The binder covers a face of the target built mostly from β-strands, with loops and part of a helix alongside. The target is a DUF4258 domain-containing protein from Entotheonella, possibly one domain of it, and the binder is a nanobody. Every structure and binding outcome here comes from computation rather than measurement.

Target: MERGMLDYDFIWDEEPGGNVDHIAEHDLTPEDVIYAFHHVERYTTSRSSGLPALIGETPEGDLMFVAYTEIDVTTVYVRTAYRI

Starting nanobody: QVQLVESGGGLAKPGGSLRLSCVATGTISSNYIAGWYRQAPGKDRELVAEIFSSGVANYADSVKGRFTISRDDAKNAVYLQMSDLKSEDTAVYYCNIEDLGGLLSGGGSEDYWGQGTRVTVSS

This is the structural model for those sequences.
């Protein structure tokens, strides 16, 4: 499985307390996070949680940190995201 | 070239407080992750706290509620306020700054470490 495969399926939980609410706390939308997945500067690991993570670009050209869970080879659940 | 200088370590009693400081010499971009790590004798180095240039902070479970990371960009400084110290907090504490600014220009990141400052908590 290649990490360069950019067309992940995303699971977005729109219920209160779901991951859409979590990233909204940082003024980010699912569209912003999906953009970052298509503009990755570096894949990494969250040092605080141990989860897979990436540093990618926001649509505005800043940097975003995204931590996520890989549900399967093509599906991710975004746990959190915030601007660097 | 950037150098990090830690200070503020020392001997404390259980329940006491210490404030660690880390000052960077040289230029750090506005896009960084700063952190404090610690290493006790015979153990692996572990993250204590980190703070993003945006101000978002994360903590290890073992220190949450007792330690606070902060920064002062005007002074190129990162701080760790340690309160309610426990013997388990005894370790050498290291400052780390990962400067991510190069990623925006097609370069890499730069990773800087301090020399460490010793914290001893003993009854």
């Amino acid at each position: 499985m290649e990490r360069g495969m950019l067309d992940y399926d995303f699971i977005w939980d729109e219920e209160p307390g779901g991951n859409v609410d979590h990233i909204a706390e940082h003024d980010l939308t699912p569209e912003d996070v999906i953009y970052a997945f298509h503009h990755v500067e570096r894949y990494t690991t969250s040092r605080s949680s141990g989860l897979p993570a990436l540093i990618g670009e926001t649509p505005e050209g800043d940097l975003m940190f995204v931590a996520y869970t890989e549900i399967d080879v093509t599906t991710v659940y975004v746990r959190t995201a915030y601007r660097i | 070239q950037v150098q990090l200088v830690e200070s503020g370590g020392g001997l404390a009693k259980p329940g006491g407080s210490l404030r660690l400081s880390c000052v960077a010499t040289g230029t750090i971009s506005s896009n960084y992750i700063a952190g404090w790590y610690r290493q006790a004798p015979g153990k692996d180095r572990e993250l204590v706290a980190e703070i993003f240039s945006s101000g978002v902070a994360n903590y290890a479970d073992s220190v949450k509620g007792r330690f606070t990371i902060s920064r002062d960009d005007a002074k190129n400084a990162v701080y760790l306020q340690m309160s309610d110290l426990k013997s388990e907090d005894t370790a050498v504490y290291y400052c780390n700054i990962e400067d991510l600014g190069g990623l925006l220009s097609g370069g890499g990141s730069e990773d800087y470490w301090g020399q460490g400052t010793r914290v001893t908590v003993s009854s």

Numbering is sequential along each chain, without an antibody scheme. Substitutions are always in the binder, and each step is made on the running best and compared with it.

Problem: What do N31W, E98Q and L100E do to the starting design?

Solution: Predicted affinity decreases sharply, and no reliable pose emerges. Asn31 lay against target Leu63, Glu98 formed a salt bridge with target Arg42, and Leu100 rested on target Ile55 and Ile84. A charge on that hydrophobic patch is plausibly costly, though no substitution is isolated.

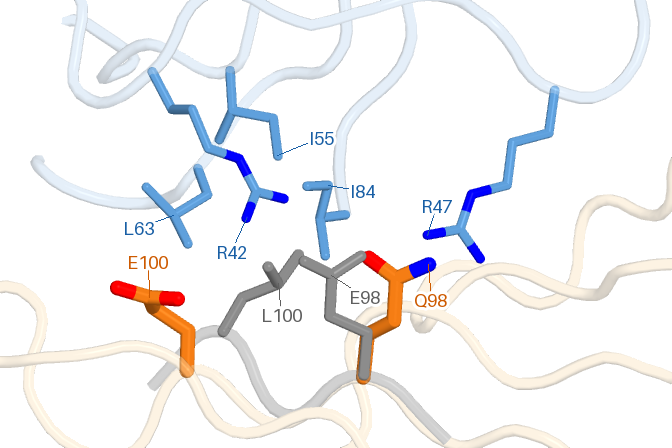
L100E and E98Q overlaid on the earlier pose near target Arg42, Ile55 and Ile84, with old side chains gray, new ones orange and target residues blue. Each close-up shows one of several predicted models, with close polar atoms joined by dashes; the text follows the consensus of the predictions, so the two can differ.

Problem: How does the pair S53T and G108D fare?

Solution: It is disfavored by the calculation. In CDR2, Ser53 hydrogen-bonded to the backbone of target Ile84, whereas Thr53 only leans against that residue. Asp108 finds no steady partner, and contacts gained elsewhere apparently fail to compensate.

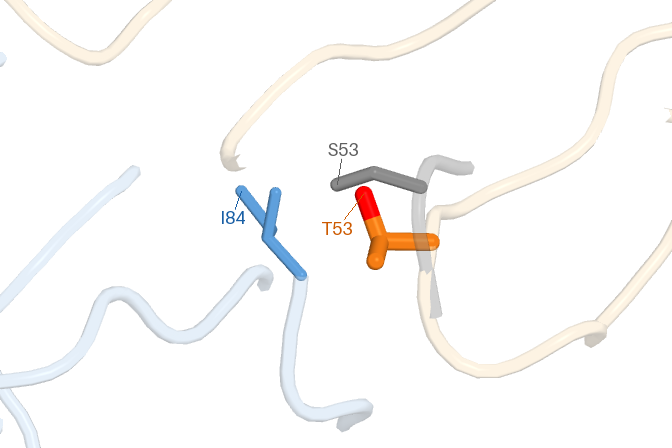
S53T beside target Ile84.

Problem: What follows from N31H with F52K?

Solution: The variant is expected to be a much weaker binder, and its placement is uncertain. Phe52 nestled against target Phe65, Tyr82 and Ile84, surroundings that probably suit a charged lysine poorly. His31 may contribute too.

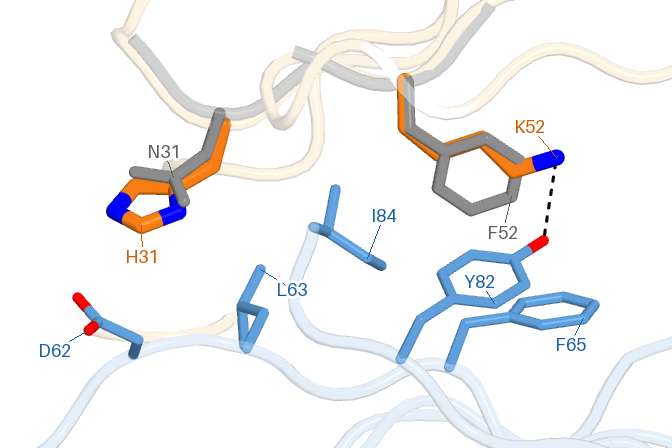
F52K and N31H near target Leu63, Phe65, Tyr82 and Ile84.

Problem: Where do S54Y and S109G lead?

Solution: Predicted affinity is about unchanged, and the starting design stays. Tyr54 gives up the serine's hydrogen bonds to the backbone of target Arg83 and Ile84, and Gly109 loses one to target Arg42. New bonds from Asn31 to target Ile84 and Asn58 to target Ser48 may offset this.

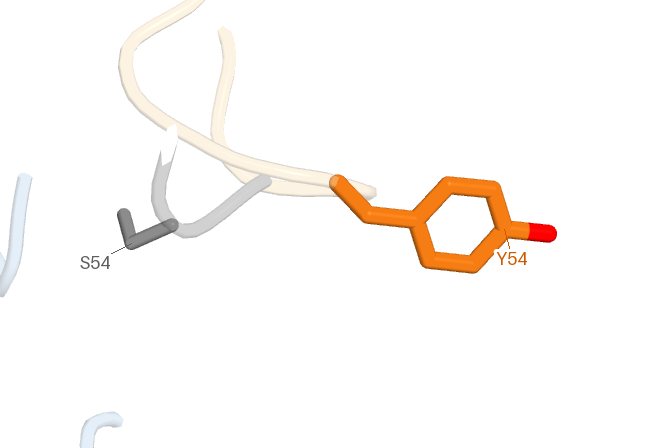
S54Y, with the old binder overlaid on the new pose and no target residue close enough to draw.

Problem: What happens with N31I, F52A and A57I?

Solution: The calculation strongly disfavors them and settles on no dependable pose. Alanine removes the ring that met target Phe65, while the isoleucines add branched bulk, at 57 where there was no steady contact. The blame cannot be divided.

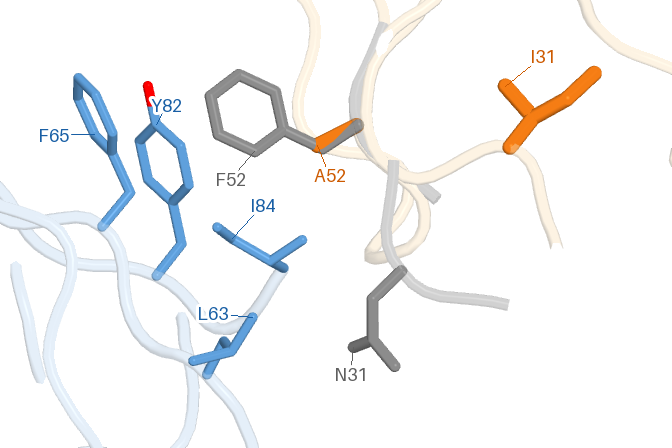
F52A and N31I overlaid on the earlier pose near target Leu63, Phe65 and Tyr82.

Problem: And F52L together with S54D?

Solution: Predicted affinity decreases greatly, again without a trustworthy pose. Leucine keeps position 52 hydrophobic, but aspartate puts a charge where Ser54 bonded to the target backbone. Carbonyl oxygens there may repel it.

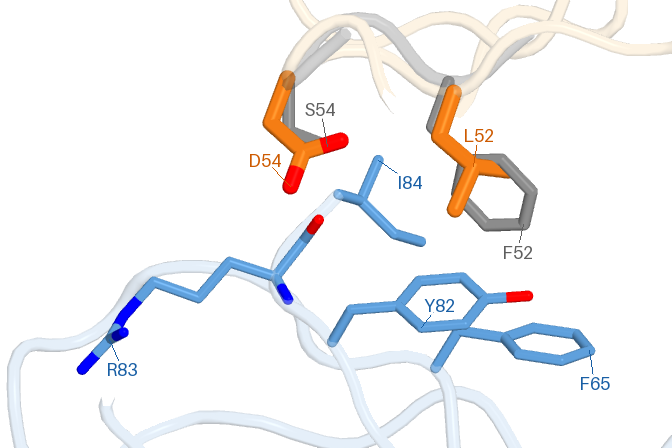
F52L and S54D overlaid on the earlier pose near target Tyr82, Arg83 and Ile84.

Problem: What if F52A, S53T and G108D are combined?

Solution: This design is expected to be a stronger binder and becomes the running best. Ala52 keeps target Tyr82 and Ile84 but releases Phe65, while Thr53 and Asp108 only graze target Ile84 and Arg42, respectively. Ser54 now rests on target Arg83, and Val56 on target His26. Since S53T and G108D were disfavored as a pair, F52A makes the difference in this background, perhaps by letting CDR2 settle differently.

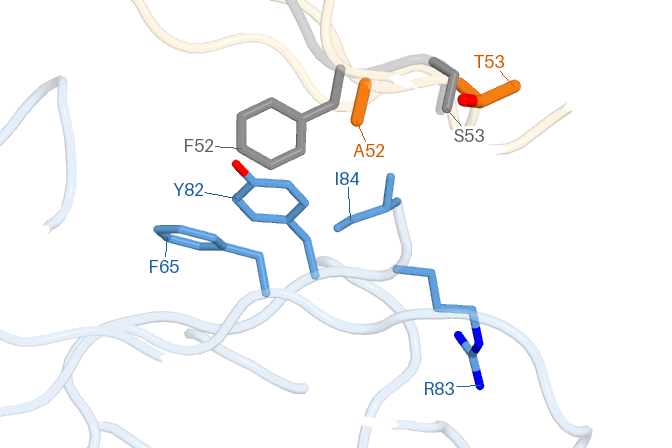
F52A and S53T near target Phe65, Tyr82, Arg83 and Ile84.

Problem: How do L100M and D111I compare?

Solution: The calculation shows no clear preference, so neither is kept. Met100 covers target Ile55 and Ile84 as leucine did. Ile111 forfeits a salt bridge to target Arg47, which seems dispensable in this combination.

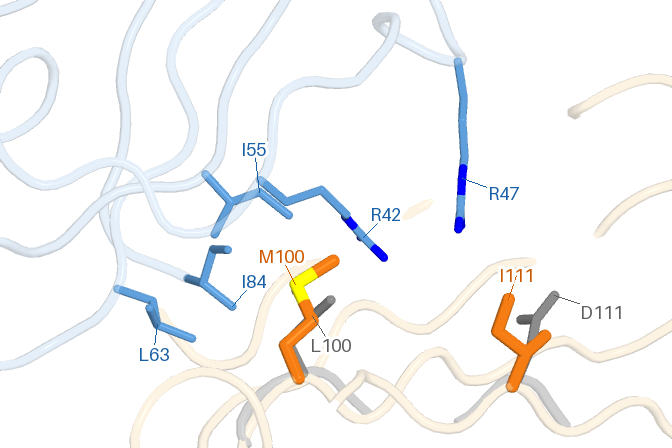
L100M and D111I near target Arg47, Ile55 and Ile84.

Problem: What comes of E50K and L103R?

Solution: A far weaker binder is expected, with no credible pose. Glu50 brushed target Ser48 and Tyr82, and Leu103 lay across target Glu41, Arg42 and Ile55. Both substitutions add positive charge facing an arginine-bearing surface, so repulsion is a reasonable suspicion.

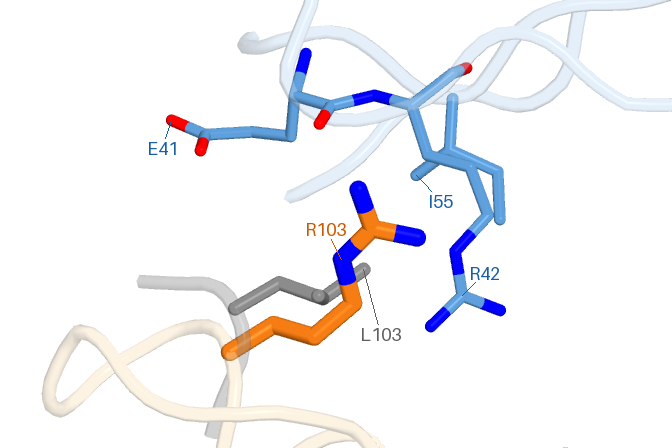
L103R overlaid on the earlier pose near target Glu41, Arg42 and Ile55.

Problem: What does T53M do alone?

Solution: Predicted affinity decreases. Both side chains make only glancing contact with target Ile84, so the contacts do not explain the loss.

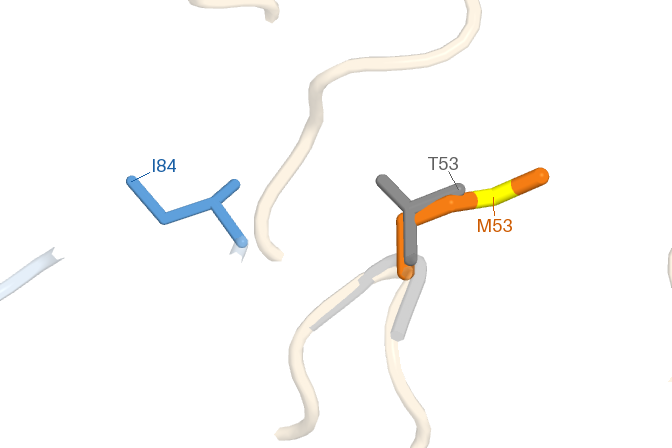
T53M beside target Ile84.

Problem: What is the effect of E98D with L103V?

Solution: The pair is heavily disfavored by the calculation. Glu98 formed salt bridges with target Arg42 and Arg47, but Asp98 scarcely reaches Arg47. Val103 retains target Glu41 while losing Arg42 and Ile55. Each side chain keeps its chemistry but is shorter, suggesting that reach matters.

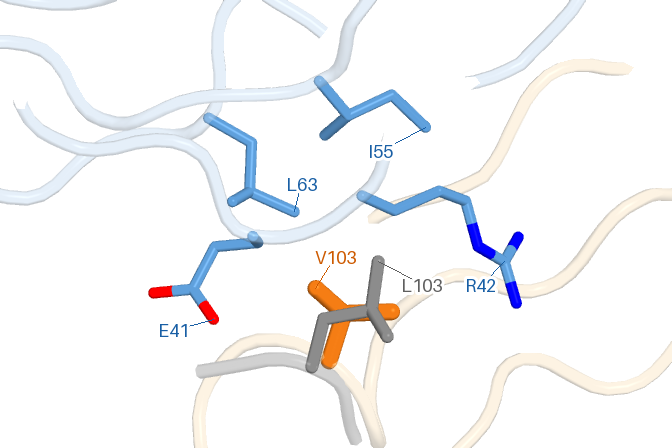
L103V near target Glu41, Arg42 and Ile55.

Problem: How does L100F fare by itself?

Solution: Predicted affinity increases, and Phe100 joins the running best. Its partners are still target Ile55 and Ile84, so the broader ring probably covers the same hydrophobic patch more fully.

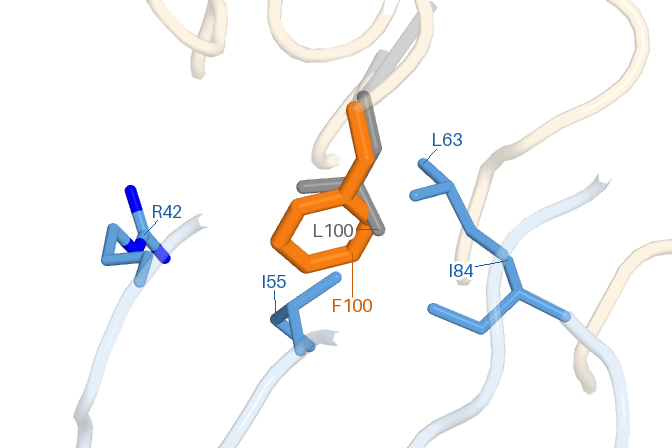
L100F near target Ile55, Leu63 and Ile84.

Problem: What about N31S, S54Y and F100L?

Solution: This variant is expected to be a weaker binder. Ser31 loosens its hold on target Leu63. Tyr54 gains a hydrogen bond to target Asp62, but positions 53 and 54 lose theirs to the target backbone, and Asp111 parts from target Arg47. Leu100 keeps the same partners while undoing a favored substitution.

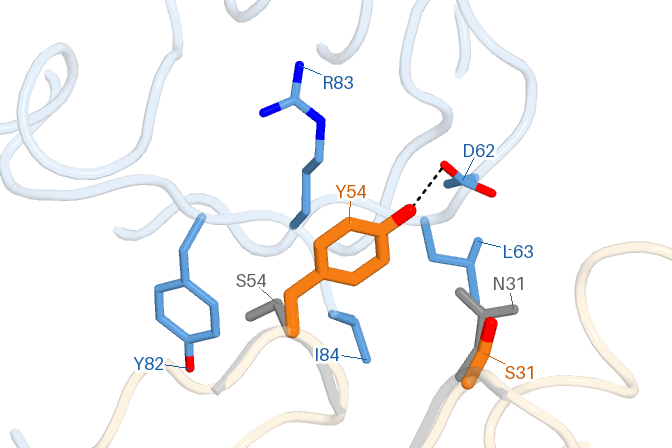
S54Y and N31S near target Asp62, Leu63, Arg83 and Ile84.

Problem: What results from N58L and D108Q?

Solution: The calculation disfavors them. Leu58 sits against target Tyr82, which Asn58 only skimmed, and Glu50 gains a hydrogen bond to that tyrosine. Gln108, however, drifts from target Arg42, so losing a nearby negative charge may outweigh those gains.

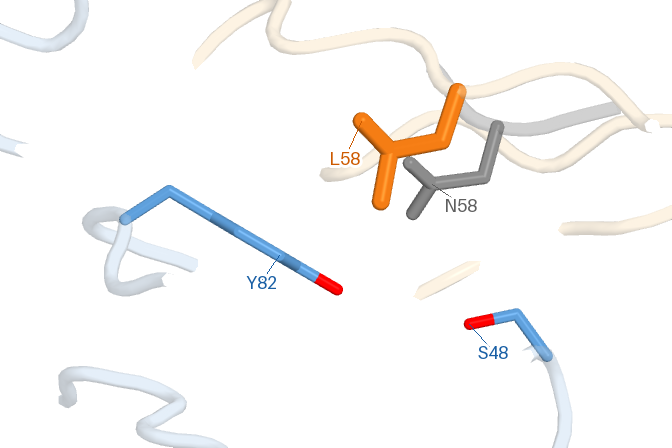
N58L near target Ser48 and Tyr82.

Problem: How do N31I, Y32F and F100L perform?

Solution: Predicted affinity decreases steeply. Ile31 meets target Ile84 as well as Leu63, and Phe32 remains marginal, but the salt bridge from Asp111 to target Arg47 disappears. Reverting to Leu100 probably explains part of the drop. Extra hydrophobic contact in CDR1 does not rescue it.

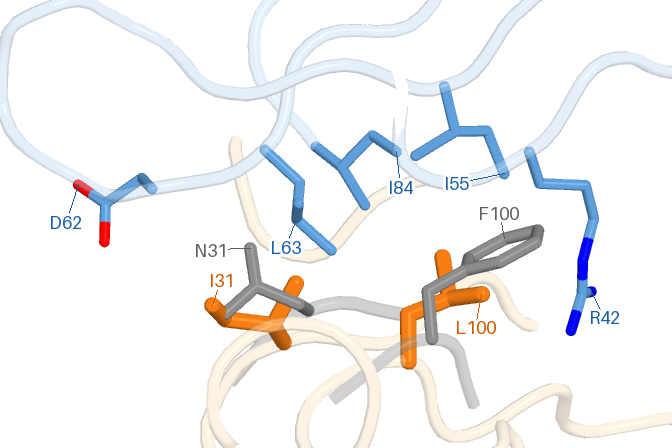
F100L and N31I near target Ile55, Leu63 and Ile84.

Problem: What changes with T53S and S109G?

Solution: Binding is expected to be much the same, and the running best stands. Serine preserves the hydrogen bond that Thr53 makes here to the backbone of target Ile84. Gly109 loses the bond to target Arg42, apparently at little cost.

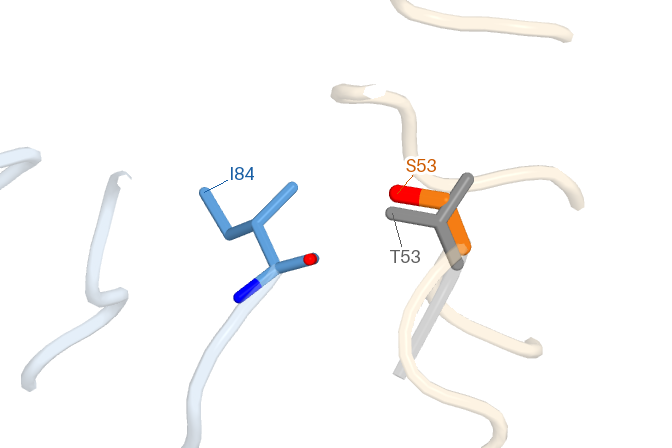
T53S beside target Ile84.

Problem: Where do S30A and E98Q take the design?

Solution: They are favored by the calculation, and both are carried forward. Ala30 gives up a faint contact with target Ile84. Gln98 replaces the salt bridge to target Arg47 with a hydrogen bond and close packing. Glutamine keeps glutamate's length, so reach may count for more than charge, although this step cannot separate the substitutions.

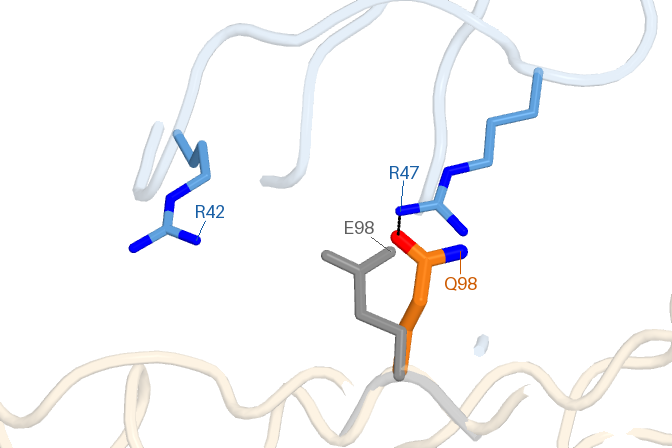
E98Q near target Arg42 and Arg47.

Problem: What do V56W, F100Y and L104T bring?

Solution: Predicted affinity decreases drastically, and the pose is unresolved. Val56 fitted against target His26 and Tyr82, Phe100 against target Ile55 and Ile84, and Leu104 against target Glu57 and Leu63. Tryptophan could crowd the first site, and hydroxyl groups could disturb the others.

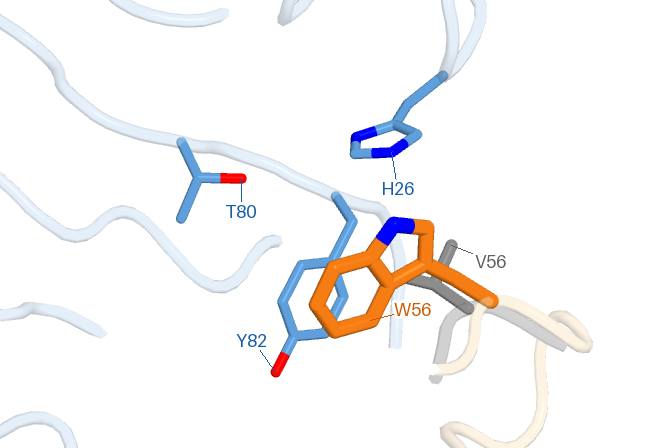
V56W near target His26, Thr80 and Tyr82.

Problem: What is the outcome of N31Y with A52V?

Solution: A weaker binder is expected. Tyr31 keeps target Leu63 and adds a hydrogen bond to Asp62, while Val52 retains target Tyr82 and Ile84. Yet Ser54 loses its backbone pairing with target Ile84, perhaps because the added bulk shifts CDR2.

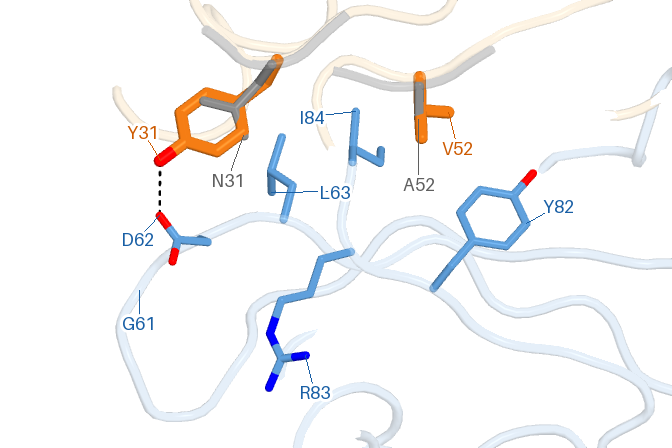
N31Y and A52V near target Asp62, Leu63, Tyr82 and Ile84.

The overall best carries S30A, F52A, S53T, E98Q, L100F and G108D. It has a confidently modelled interface and is expected to be a much stronger binder than the start.

Final nanobody: QVQLVESGGGLAKPGGSLRLSCVATGTISANYIAGWYRQAPGKDRELVAEIATSGVANYADSVKGRFTISRDDAKNAVYLQMSDLKSEDTAVYYCNIQDFGGLLSGGDSEDYWGQGTRVTVSS

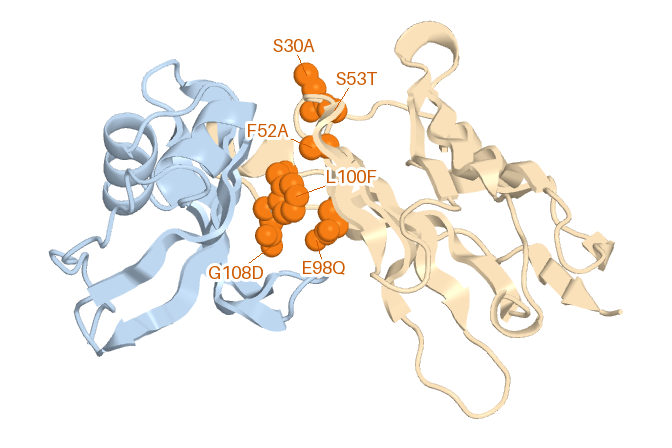
The final complex, with the target pale blue, the binder pale orange and side chains that differ from the start as orange spheres.

On this target, the predictions favor a hydrophobic CDR3 and a compact CDR2. The clearest preference is for Phe100 over leucine on target Ile55 and Ile84, with Leu103 and Leu104 covering neighboring surface. Ala52, in the company of Thr53 and Asp108, suits target Tyr82 and Ile84, and Val56 lies against target His26 and Tyr82. Small hydroxyl side chains at 53 and 54 accompany hydrogen bonding to the target backbone at Arg83 and Ile84.

The target's arginines are met by polar or acidic partners: Tyr37, Asn96, Gln98 and Asp111 for Arg47, and Asp108 and Ser109 for Arg42. The contacts at 109 and 111 appear negotiable.

The predictions argue against methionine at 53 and, less certainly because these substitutions came in groups, against charge at 52 or 100, added positive charge at 50 and 103, shorter side chains at 98 and 103, and extra bulk at 31 or 56.